How does a small protein grip a surface that mixes greasy, polar and positively charged groups? The target, a blue (type 1) copper domain-containing protein from a Deltaproteobacteria bacterium, offers aromatic rings, exposed backbone and basic side chains close together, and a binder has to accommodate them all.

Target sequence: MKRLTLAMTCAMASFAIGLTAPFATADDDHNKRLSVTVSFGAGLNTTGPANHHILPNVIKVKSGGVVNFVVAGFHQVFVYNPGTTPKDIVVPASGTFINDLTNIYYQGLSPAGSPPPGLANTQNRVESVFFDRPGRYLVICNVTSHFRNGMFSFVKVIDCSVPLVSVQLTPLTSLRTPSV

Starting 76-residue minibinder: MKKIYDLDKRKVEVKVEKEPGEKYVLDVYDKDGNDIADVVYDKILNKIEAYDPDPIKVSEEKYEKLAKKAIKDLEK

Co-folded model of the target and the binder:
């Protein structure tokens, strides 16, 4: 059952209907952007610039969707509301962390603390961030040297206009009269 | 730096900035000033990533050529 387990919603019933093609296999960018997984740190147990990446550099997610940051290593996720660019970040002259909260949208879990009992490791974990308002959000690792090494990315939150009705519709005015 | 370039038969204005880690961020605007694409060129990975919501869809290769041209102009 290659994807059966994965496509649980389409269990069997959906197989007959939901998989009518279009939907299950149709590659609709909007549907694919409801939950997006992102690498936040490359390669566990590596140090230095080889680990200091957020990939991809432009993350596309639909409004109302979630970005899942797979954190691998000593990192902290900072997400800024639209309007902040990497040059706007106030980087301290010394110290491990950038603590510039100006225009912050999401301040992630610090890798330096001990996790509460029963919670995930503070250095190897997944942090899921919900996005609703469209725009381009800057994401950084706030570890000072990591940011200086280019550990930032953008989340582009897309407002899927519903065309729905798409061009096609040629407003249906005519065809939808099912009489046809 | 902002400059006008040709992109697939139309004129676009490109704002390009060099950012930490040898990464370049390009904002691409149409003639009306709408932000029509967001492009990042990572020079260390030699990788370009672009988001273009335009239904006309310009290929990634064309964005790569645009980016390299704008970066060359920035570094002159």
């Amino acid at each position: 059952m290659k994807r059966l387990t994965l496509a649980m919603t389409c269990a069997m019933a959906s197989f007959a209907i939901g998989l009518t093609a279009p939907f299950a296999t149709a590659d609709d960018d909007h549907n694919k952007r409801l939950s997006v997984t992102v690498s936040f740190g490359a390669g566990l147990n590596t140090t230095g610039p080889a680990n200091h990446h957020i990939l991809p550099n432009v993350i596309k997610v639909k409004s109302g969707g979630v970005v899942n940051f797979v954190v691998a290593g000593f990192h902290q996720v900072f997400v800024y509301n639209p309007g902040t660019t990497p040059k706007d970040i106030v980087v301290p002259a010394s110290g491990t962390f950038i603590n510039d909260l100006t225009n912050i949208y999401y301040q992630g879990l610090s890798p330096a603390g001990s996790p509460p009992p029963g919670l995930a490791n503070t250095q190897n974990r997944v942090e899921s961030v919900f996005f609703d308002r469209p725009g381009r959000y800057l994401v950084i690792c706030n570890v000072t040297s990591h940011f200086r090494n280019g550990m930032f990315s953008f989340v582009k939150v897309i407002d899927c206009s519903v065309p729905l009705v798409s061009v096609q519709l040629t407003p249906l005015t005519s065809l939808r009269t099912p009489s046809v | 730096m902002k400059k006008i370039y040709d992109l697939d038969k139309r004129k676009v204005e490109v704002k390009v900035e060099k950012e930490p880690g040898e990464k370049y961020v390009l904002d691409v605007y149409d003639k009306d000033g709408n932000d029509i694409a967001d492009v990042v060129y990572d020079k260390i990975l030699n990788k370009i990533e672009a988001y273009d919501p335009d239904p006309i869809k310009v290929s990634e290769e064309k964005y790569e050529k645009l980016a390299k041209k704008a970066i060359k102009d920035l570094e002159k």

The binder approaches mainly with its strands, facing the target's aromatic F152 and F154, the loop around N57, and the basic K60, K87, R136 and K156. Every structure and outcome here is computed, with no assay behind it. Each design makes replacements in the running best, initially the starting binder, and is compared with it.

## Design 1: K23L and E49F

The binder's K23 hydrogen-bonds to the target's N57 and the backbone of G150 and F152, while its E49 hydrogen-bonds to N57 and the V58 backbone. With K23L and E49F, the predicted hold on the target is much looser. No reliable pose emerges. Neither new side chain can form hydrogen bonds, a plausible cause at both positions.

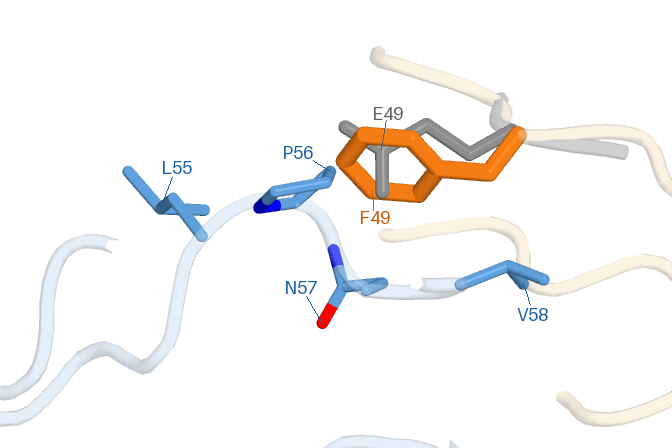
E49F overlaid on the earlier pose near L55, P56, N57 and V58, with the old side chain gray, the new one orange and target residues blue. Only one of the repeated predictions is pictured each time, with dashes for its possible hydrogen bonds; the text goes by what most predictions agree on, which may be fewer bonds.

## Design 2: K23R and L45D

K23R keeps the charge facing the target's N57 and G150, and L45D changes a binder loop residue resting on the target's H53. The predicted affinity trails that of the running best by far, and the binder cannot be placed with confidence. Arginine's broad tip may fit poorly where lysine's sits, though L45D could also be responsible.

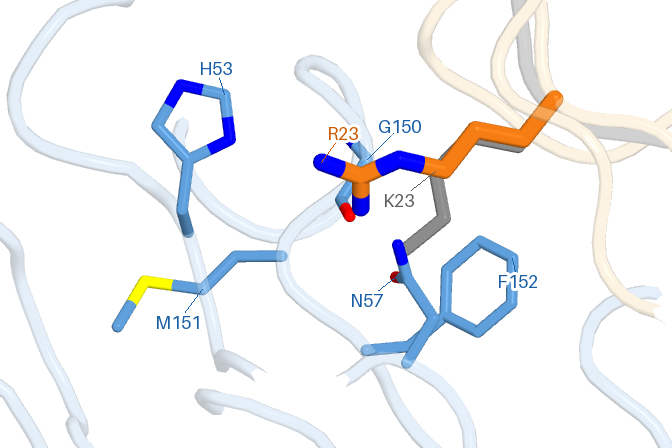
K23R overlaid on the earlier pose near the target's H53, N57, G150 and F152.

## Design 3: D27R and E49Y

The binder's D27 forms a salt bridge with the target's R136, and its E49 bonds to the N57 region. The D27R, E49Y variant is predicted to bind much worse. R27 now sits against the like-charged R136, and Y49 touches the target's L55 and N57 without the old hydrogen bonds. The pose shifts, and the binder's A50 loses its backbone bond to K60. Repulsion and lost bonding likely both contribute.

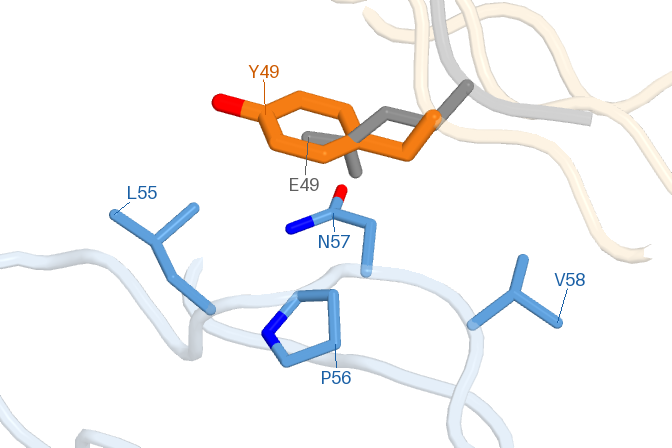
E49Y beside the target's L55, P56, N57 and V58.

## Design 4: E19L and K23Q

The binder's E19 lies against the target's P86 and F152 and pairs with K87, while its K23 reaches N57 and G150. Binding-wise, the E19L, K23Q variant is predicted to be severely impaired. Its placement is uncertain. Leucine cannot pair with K87, and glutamine, although polar, lacks lysine's reach and charge; either could matter.

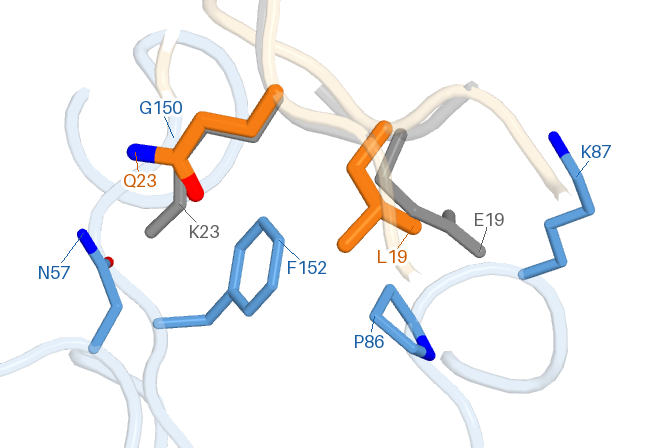
E19L and K23Q overlaid on the earlier pose near the target's N57, P86, K87, G150 and F152.

## Design 5: V25A and Y51F

V25A trims the binder side chain touching the target's F154, and Y51F removes the hydroxyl from a ring lying against the target's K60, K156 and I158. The modelled hold becomes far looser, with no dependable pose. Alanine may leave F154 poorly covered, but the two effects cannot be separated.

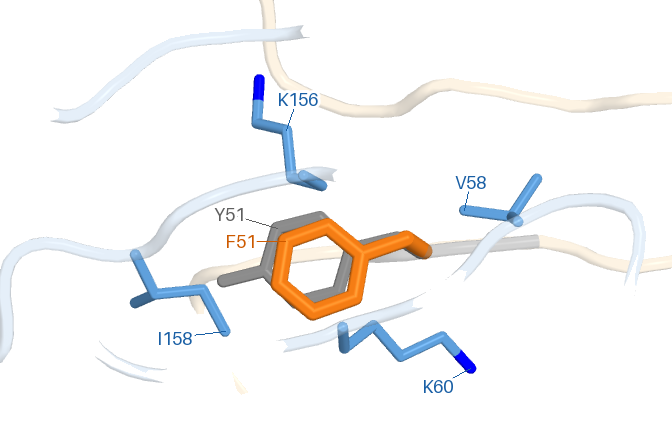
Y51F overlaid on the earlier pose near the target's V58, K60, K156 and I158.

## Design 6: P20Q and K23V

The binder's P20 nestles against the target's F147 and R148, close to where its K23 meets G150. The affinity computed for P20Q with K23V falls far below that of the running best. The model settles on no convincing arrangement. Valine cannot supply lysine's hydrogen bonds, and losing proline may also loosen the local backbone.

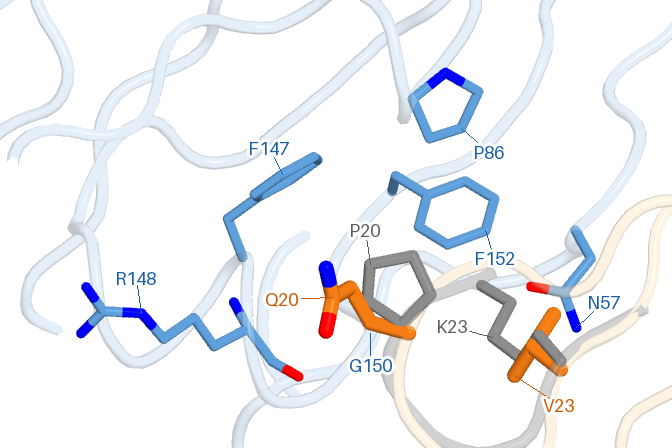
P20Q and K23V overlaid on the earlier pose near the target's N57, F147, R148 and G150.

## Design 7: K23L and Y51E

K23L changes the binder's donor to the target's N57, G150 and F152, while Y51E puts an acid in place of the ring beside K60 and K156. This variant is expected to bind far worse, and its pose is unresolved. An acid should suit nearby lysines, so suspicion falls on K23L, though the pair cannot prove it.

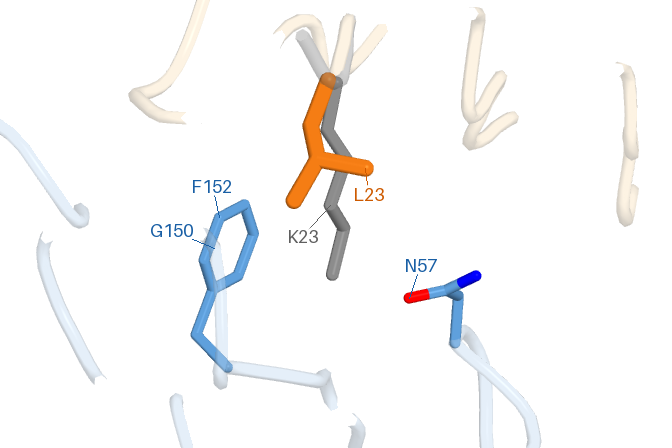
K23L overlaid on the earlier pose near the target's N57, G150 and F152.

## Design 8: E49D and Y51E

E49D shortens the binder acid bonded to the target's N57 and V58, and Y51E again replaces the ring against K60, K156 and I158. Predicted binding is improved, and this becomes the running best.

D49 still hydrogen-bonds to N57 and its backbone, and now rests against V58 instead of bonding to it. E51 touches V58 and K60, while the binder's A50 gives up its backbone bond to K60. Extra negative charge plausibly suits this basic patch, but neither replacement earns the credit alone. Y51E is tolerated here, which further implicates K23L in the previous design.

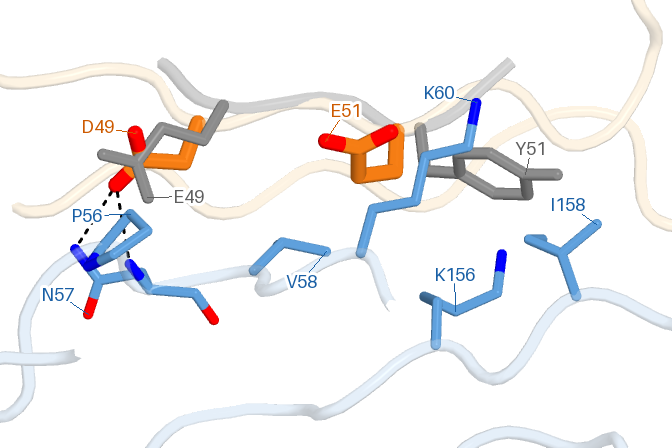
E49D and Y51E among the target's P56, N57, V58, K60, K156 and I158.

## Design 9: V25P and D27M

In the new running best, the binder's V25 touches the target's F152 and F154, and its D27 still pairs with R136. With V25P and D27M, the expected hold is looser. P25 reaches only F154, and M27 leans on R136 without a salt bridge. Reduced aromatic contact and the missing charge are likely causes, and proline also suits strands poorly.

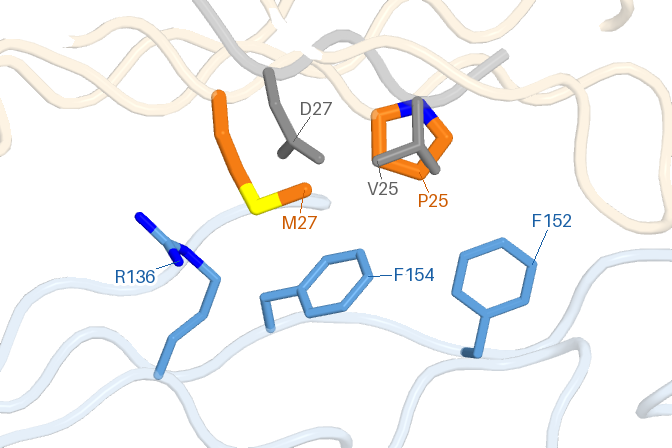
V25P and D27M facing the target's R136, F152 and F154.

## Design 10: D49L and E75K

D49L replaces the binder acid bonded to the target's N57, while E75K changes a helix residue with no lasting target contact. The predicted affinity lags far behind that of the running best, and no trustworthy pose is found. Leucine's inability to hydrogen-bond is the likelier cause, although added positive charge may also be unwelcome.

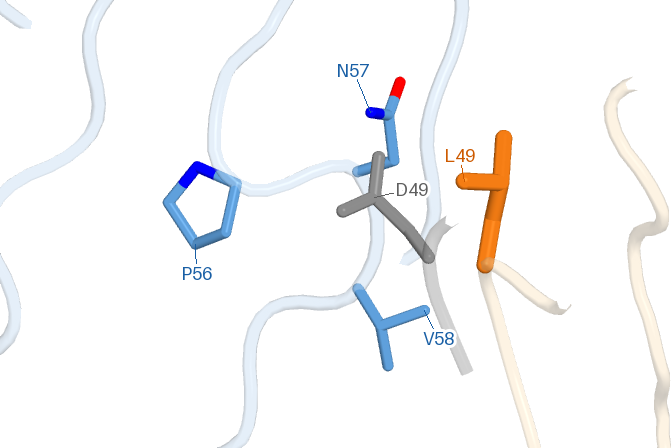
D49L beside the target's P56, N57 and V58.

## Design 11: L45Q and P53T

Both replacements fall in binder loops: L45 rests on the target's H53 and L55, and P53 grazes the target's K156. The L45Q, P53T variant is predicted to bind better and becomes the running best, retaining D49 and E51. Q45 stays against H53 and adds a hydrogen bond to it, while T53 only brushes K156 and I158. The new bond is an attractive explanation, but removing proline could help too.

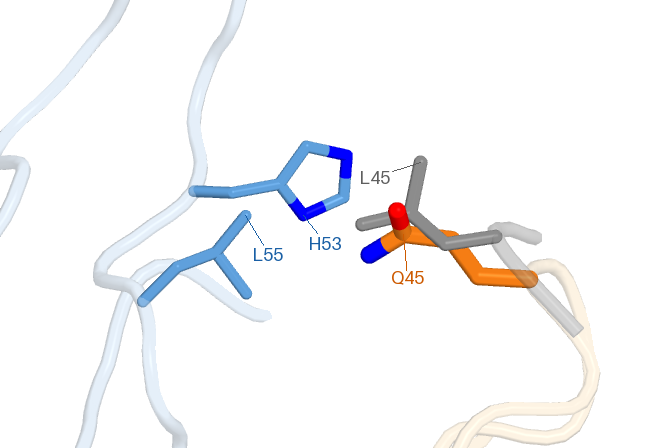
L45Q beside the target's H53 and L55.

## Design 12: V25H and D35L

The binder's V25 covers the target's F152 and F154, and its loop residue D35 now pairs with K156. Binding-wise, the V25H, D35L variant is predicted to be greatly impaired. H25 keeps only F154, and L35 merely skims R136. Other contacts rearrange, with the binder's V40 leaving F154 and its K18 losing a backbone bond to K87. A poorly fitting histidine and the lost salt bridge may both be at work.

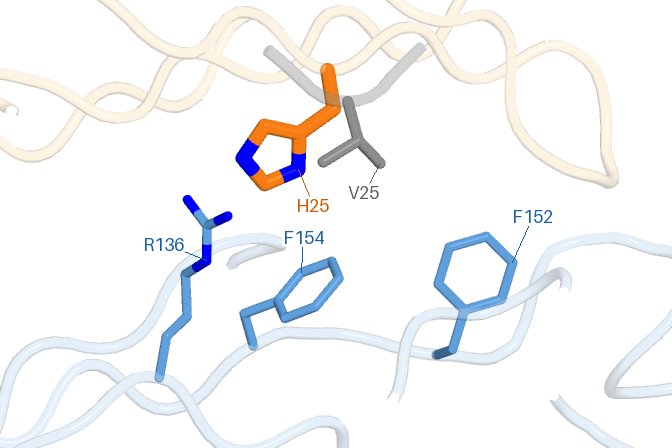
V25H near the target's R136, F152 and F154.

## Design 13: E19R and K23R

The binder's E19 touches the target's P86, K87 and F152 and bonds to the K87 backbone; its K23 still bonds to N57, G150 and F152. With E19R and K23R, the computed hold is much looser and the pose indeterminate. R19 would bring like charge toward K87, and this second setback involving K23R suggests that charge alone is insufficient at position 23.

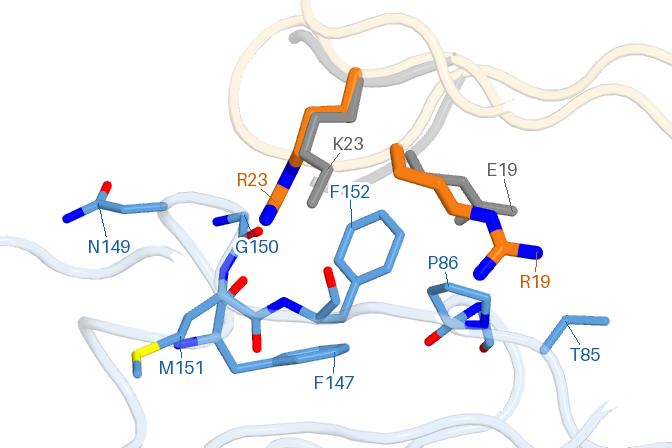
E19R and K23R overlaid on the earlier pose near the target's P86, K87, G150 and F152.

## Design 14: E19D and D42S

E19D shortens the binder acid beside the target's K87, and D42S changes a residue in glancing contact with the target's H53 and N57. The predicted affinity about equals that of the running best, which stays in place. D19 keeps P86 and F152 but lets go of K87, and S42 just brushes N57. The binder's P20 gains contact with F152 and its Q45 bonds to N57, perhaps compensating.

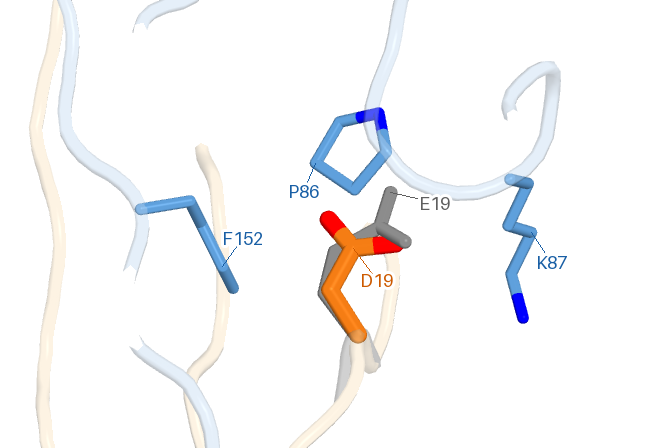
E19D beside the target's P86, K87 and F152.

## Design 15: D35Y and V40L

The binder's D35 pairs with the target's K156, and its V40 fits among N57, V58 and F154. The D35Y, V40L variant is expected to bind much worse. No credible pose results. Tyrosine forfeits the salt bridge, and leucine may crowd a space that suits valine.

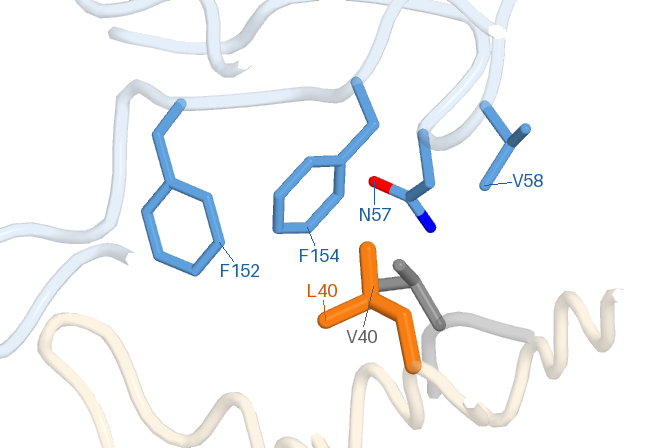
V40L near the target's N57, V58, F152 and F154.

## Design 16: E19D and E22D

E19D again shortens the acid touching the target's P86, K87 and F152, this time with E22D at a binder loop position that makes no persistent contact. Predicted binding is essentially unchanged, so the running best stands. D19 and the binder's K18 both lose their bonds to K87, while P20 again picks up F152 and D22 stays clear. Those K87 bonds therefore seem dispensable here.

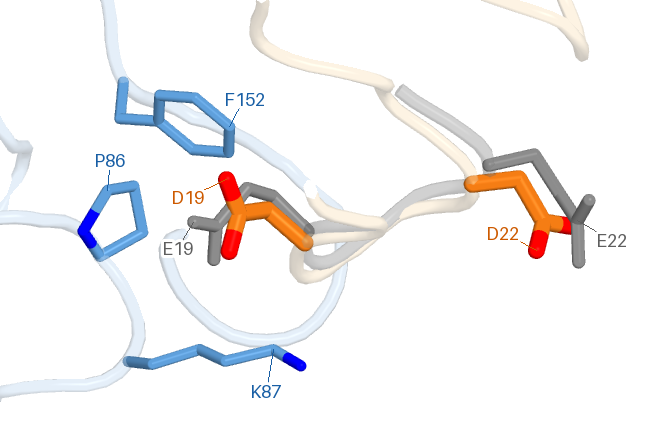
E19D and E22D, with the old binder overlaid on the new pose, near the target's P86, K87 and F152.

## Design 17: D27Q and D49V

D27Q and D49V neutralize the binder acids that engage the target's R136 and N57, respectively. The predicted hold is far looser, and the binder finds no well-defined position. Glutamine cannot form a salt bridge and valine's side chain cannot hydrogen-bond, so either loss could explain the drop.

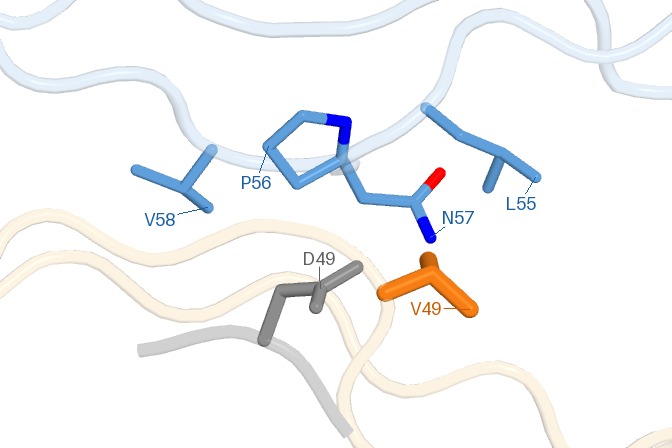
D49V overlaid on the earlier pose near the target's L55, P56, N57 and V58.

## Design 18: V25K and E51D

The binder's V25 lies on the target's F152 and F154, while its E51 touches V58 and by now forms a salt bridge with K60. The affinity expected from V25K with E51D trails that of the running best by a wide margin. D51 preserves the old contacts, but K25 loses F152 and brings positive charge near R136. V25K is thus the likelier cause, even though the binder's D35 gains a salt bridge to R136.

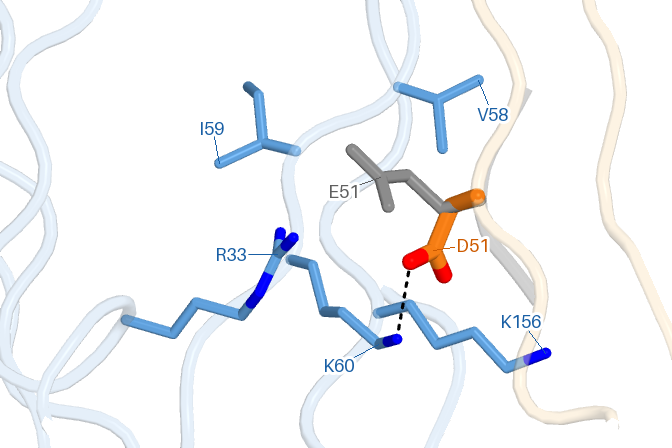
E51D near the target's V58, K60 and K156.

## What the target asks of a binder

The best overall is design 11, which carries L45Q, E49D, Y51E and P53T. It is predicted to bind better than the starting binder, with a confidently modelled interface.

Final sequence: MKKIYDLDKRKVEVKVEKEPGEKYVLDVYDKDGNDIADVVYDKIQNKIDAEDTDPIKVSEEKYEKLAKKAIKDLEK

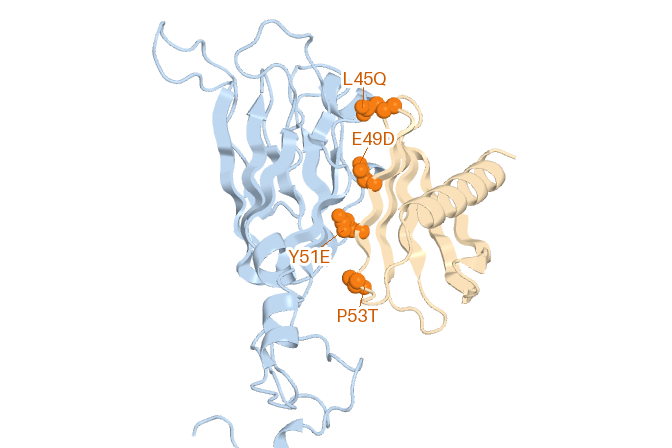
The final complex, with the target pale blue, the binder pale orange and the side chains that differ from the start as orange spheres.

Because replacements come in pairs, lessons about single positions remain inferences. The predictions favor a compact hydrophobic center, with binder valines at 25 and 40 against the target's F154 and its neighbors. They favor lysine at binder position 23, bonding to the target's N57 and the G150 and F152 backbone; every design replacing it is predicted to fare far worse, even with arginine. Position 49 appears to need an acid that hydrogen-bonds to N57, and glutamine at 45 offers the target's H53 a polar partner.

Around that center, the predictions favor binder acids at 27, 35, 38 and 51 to meet the target's R136, K156 and K60, although 38 is never varied. Position 19 accepts either acid, and 22 and 42 tolerate the modest replacements tried. The predictions argue against positive charge near R136 or K87, hydrophobic or aromatic side chains in place of the hydrogen-bonding residues at 23 and 49, and reshaping the central valines.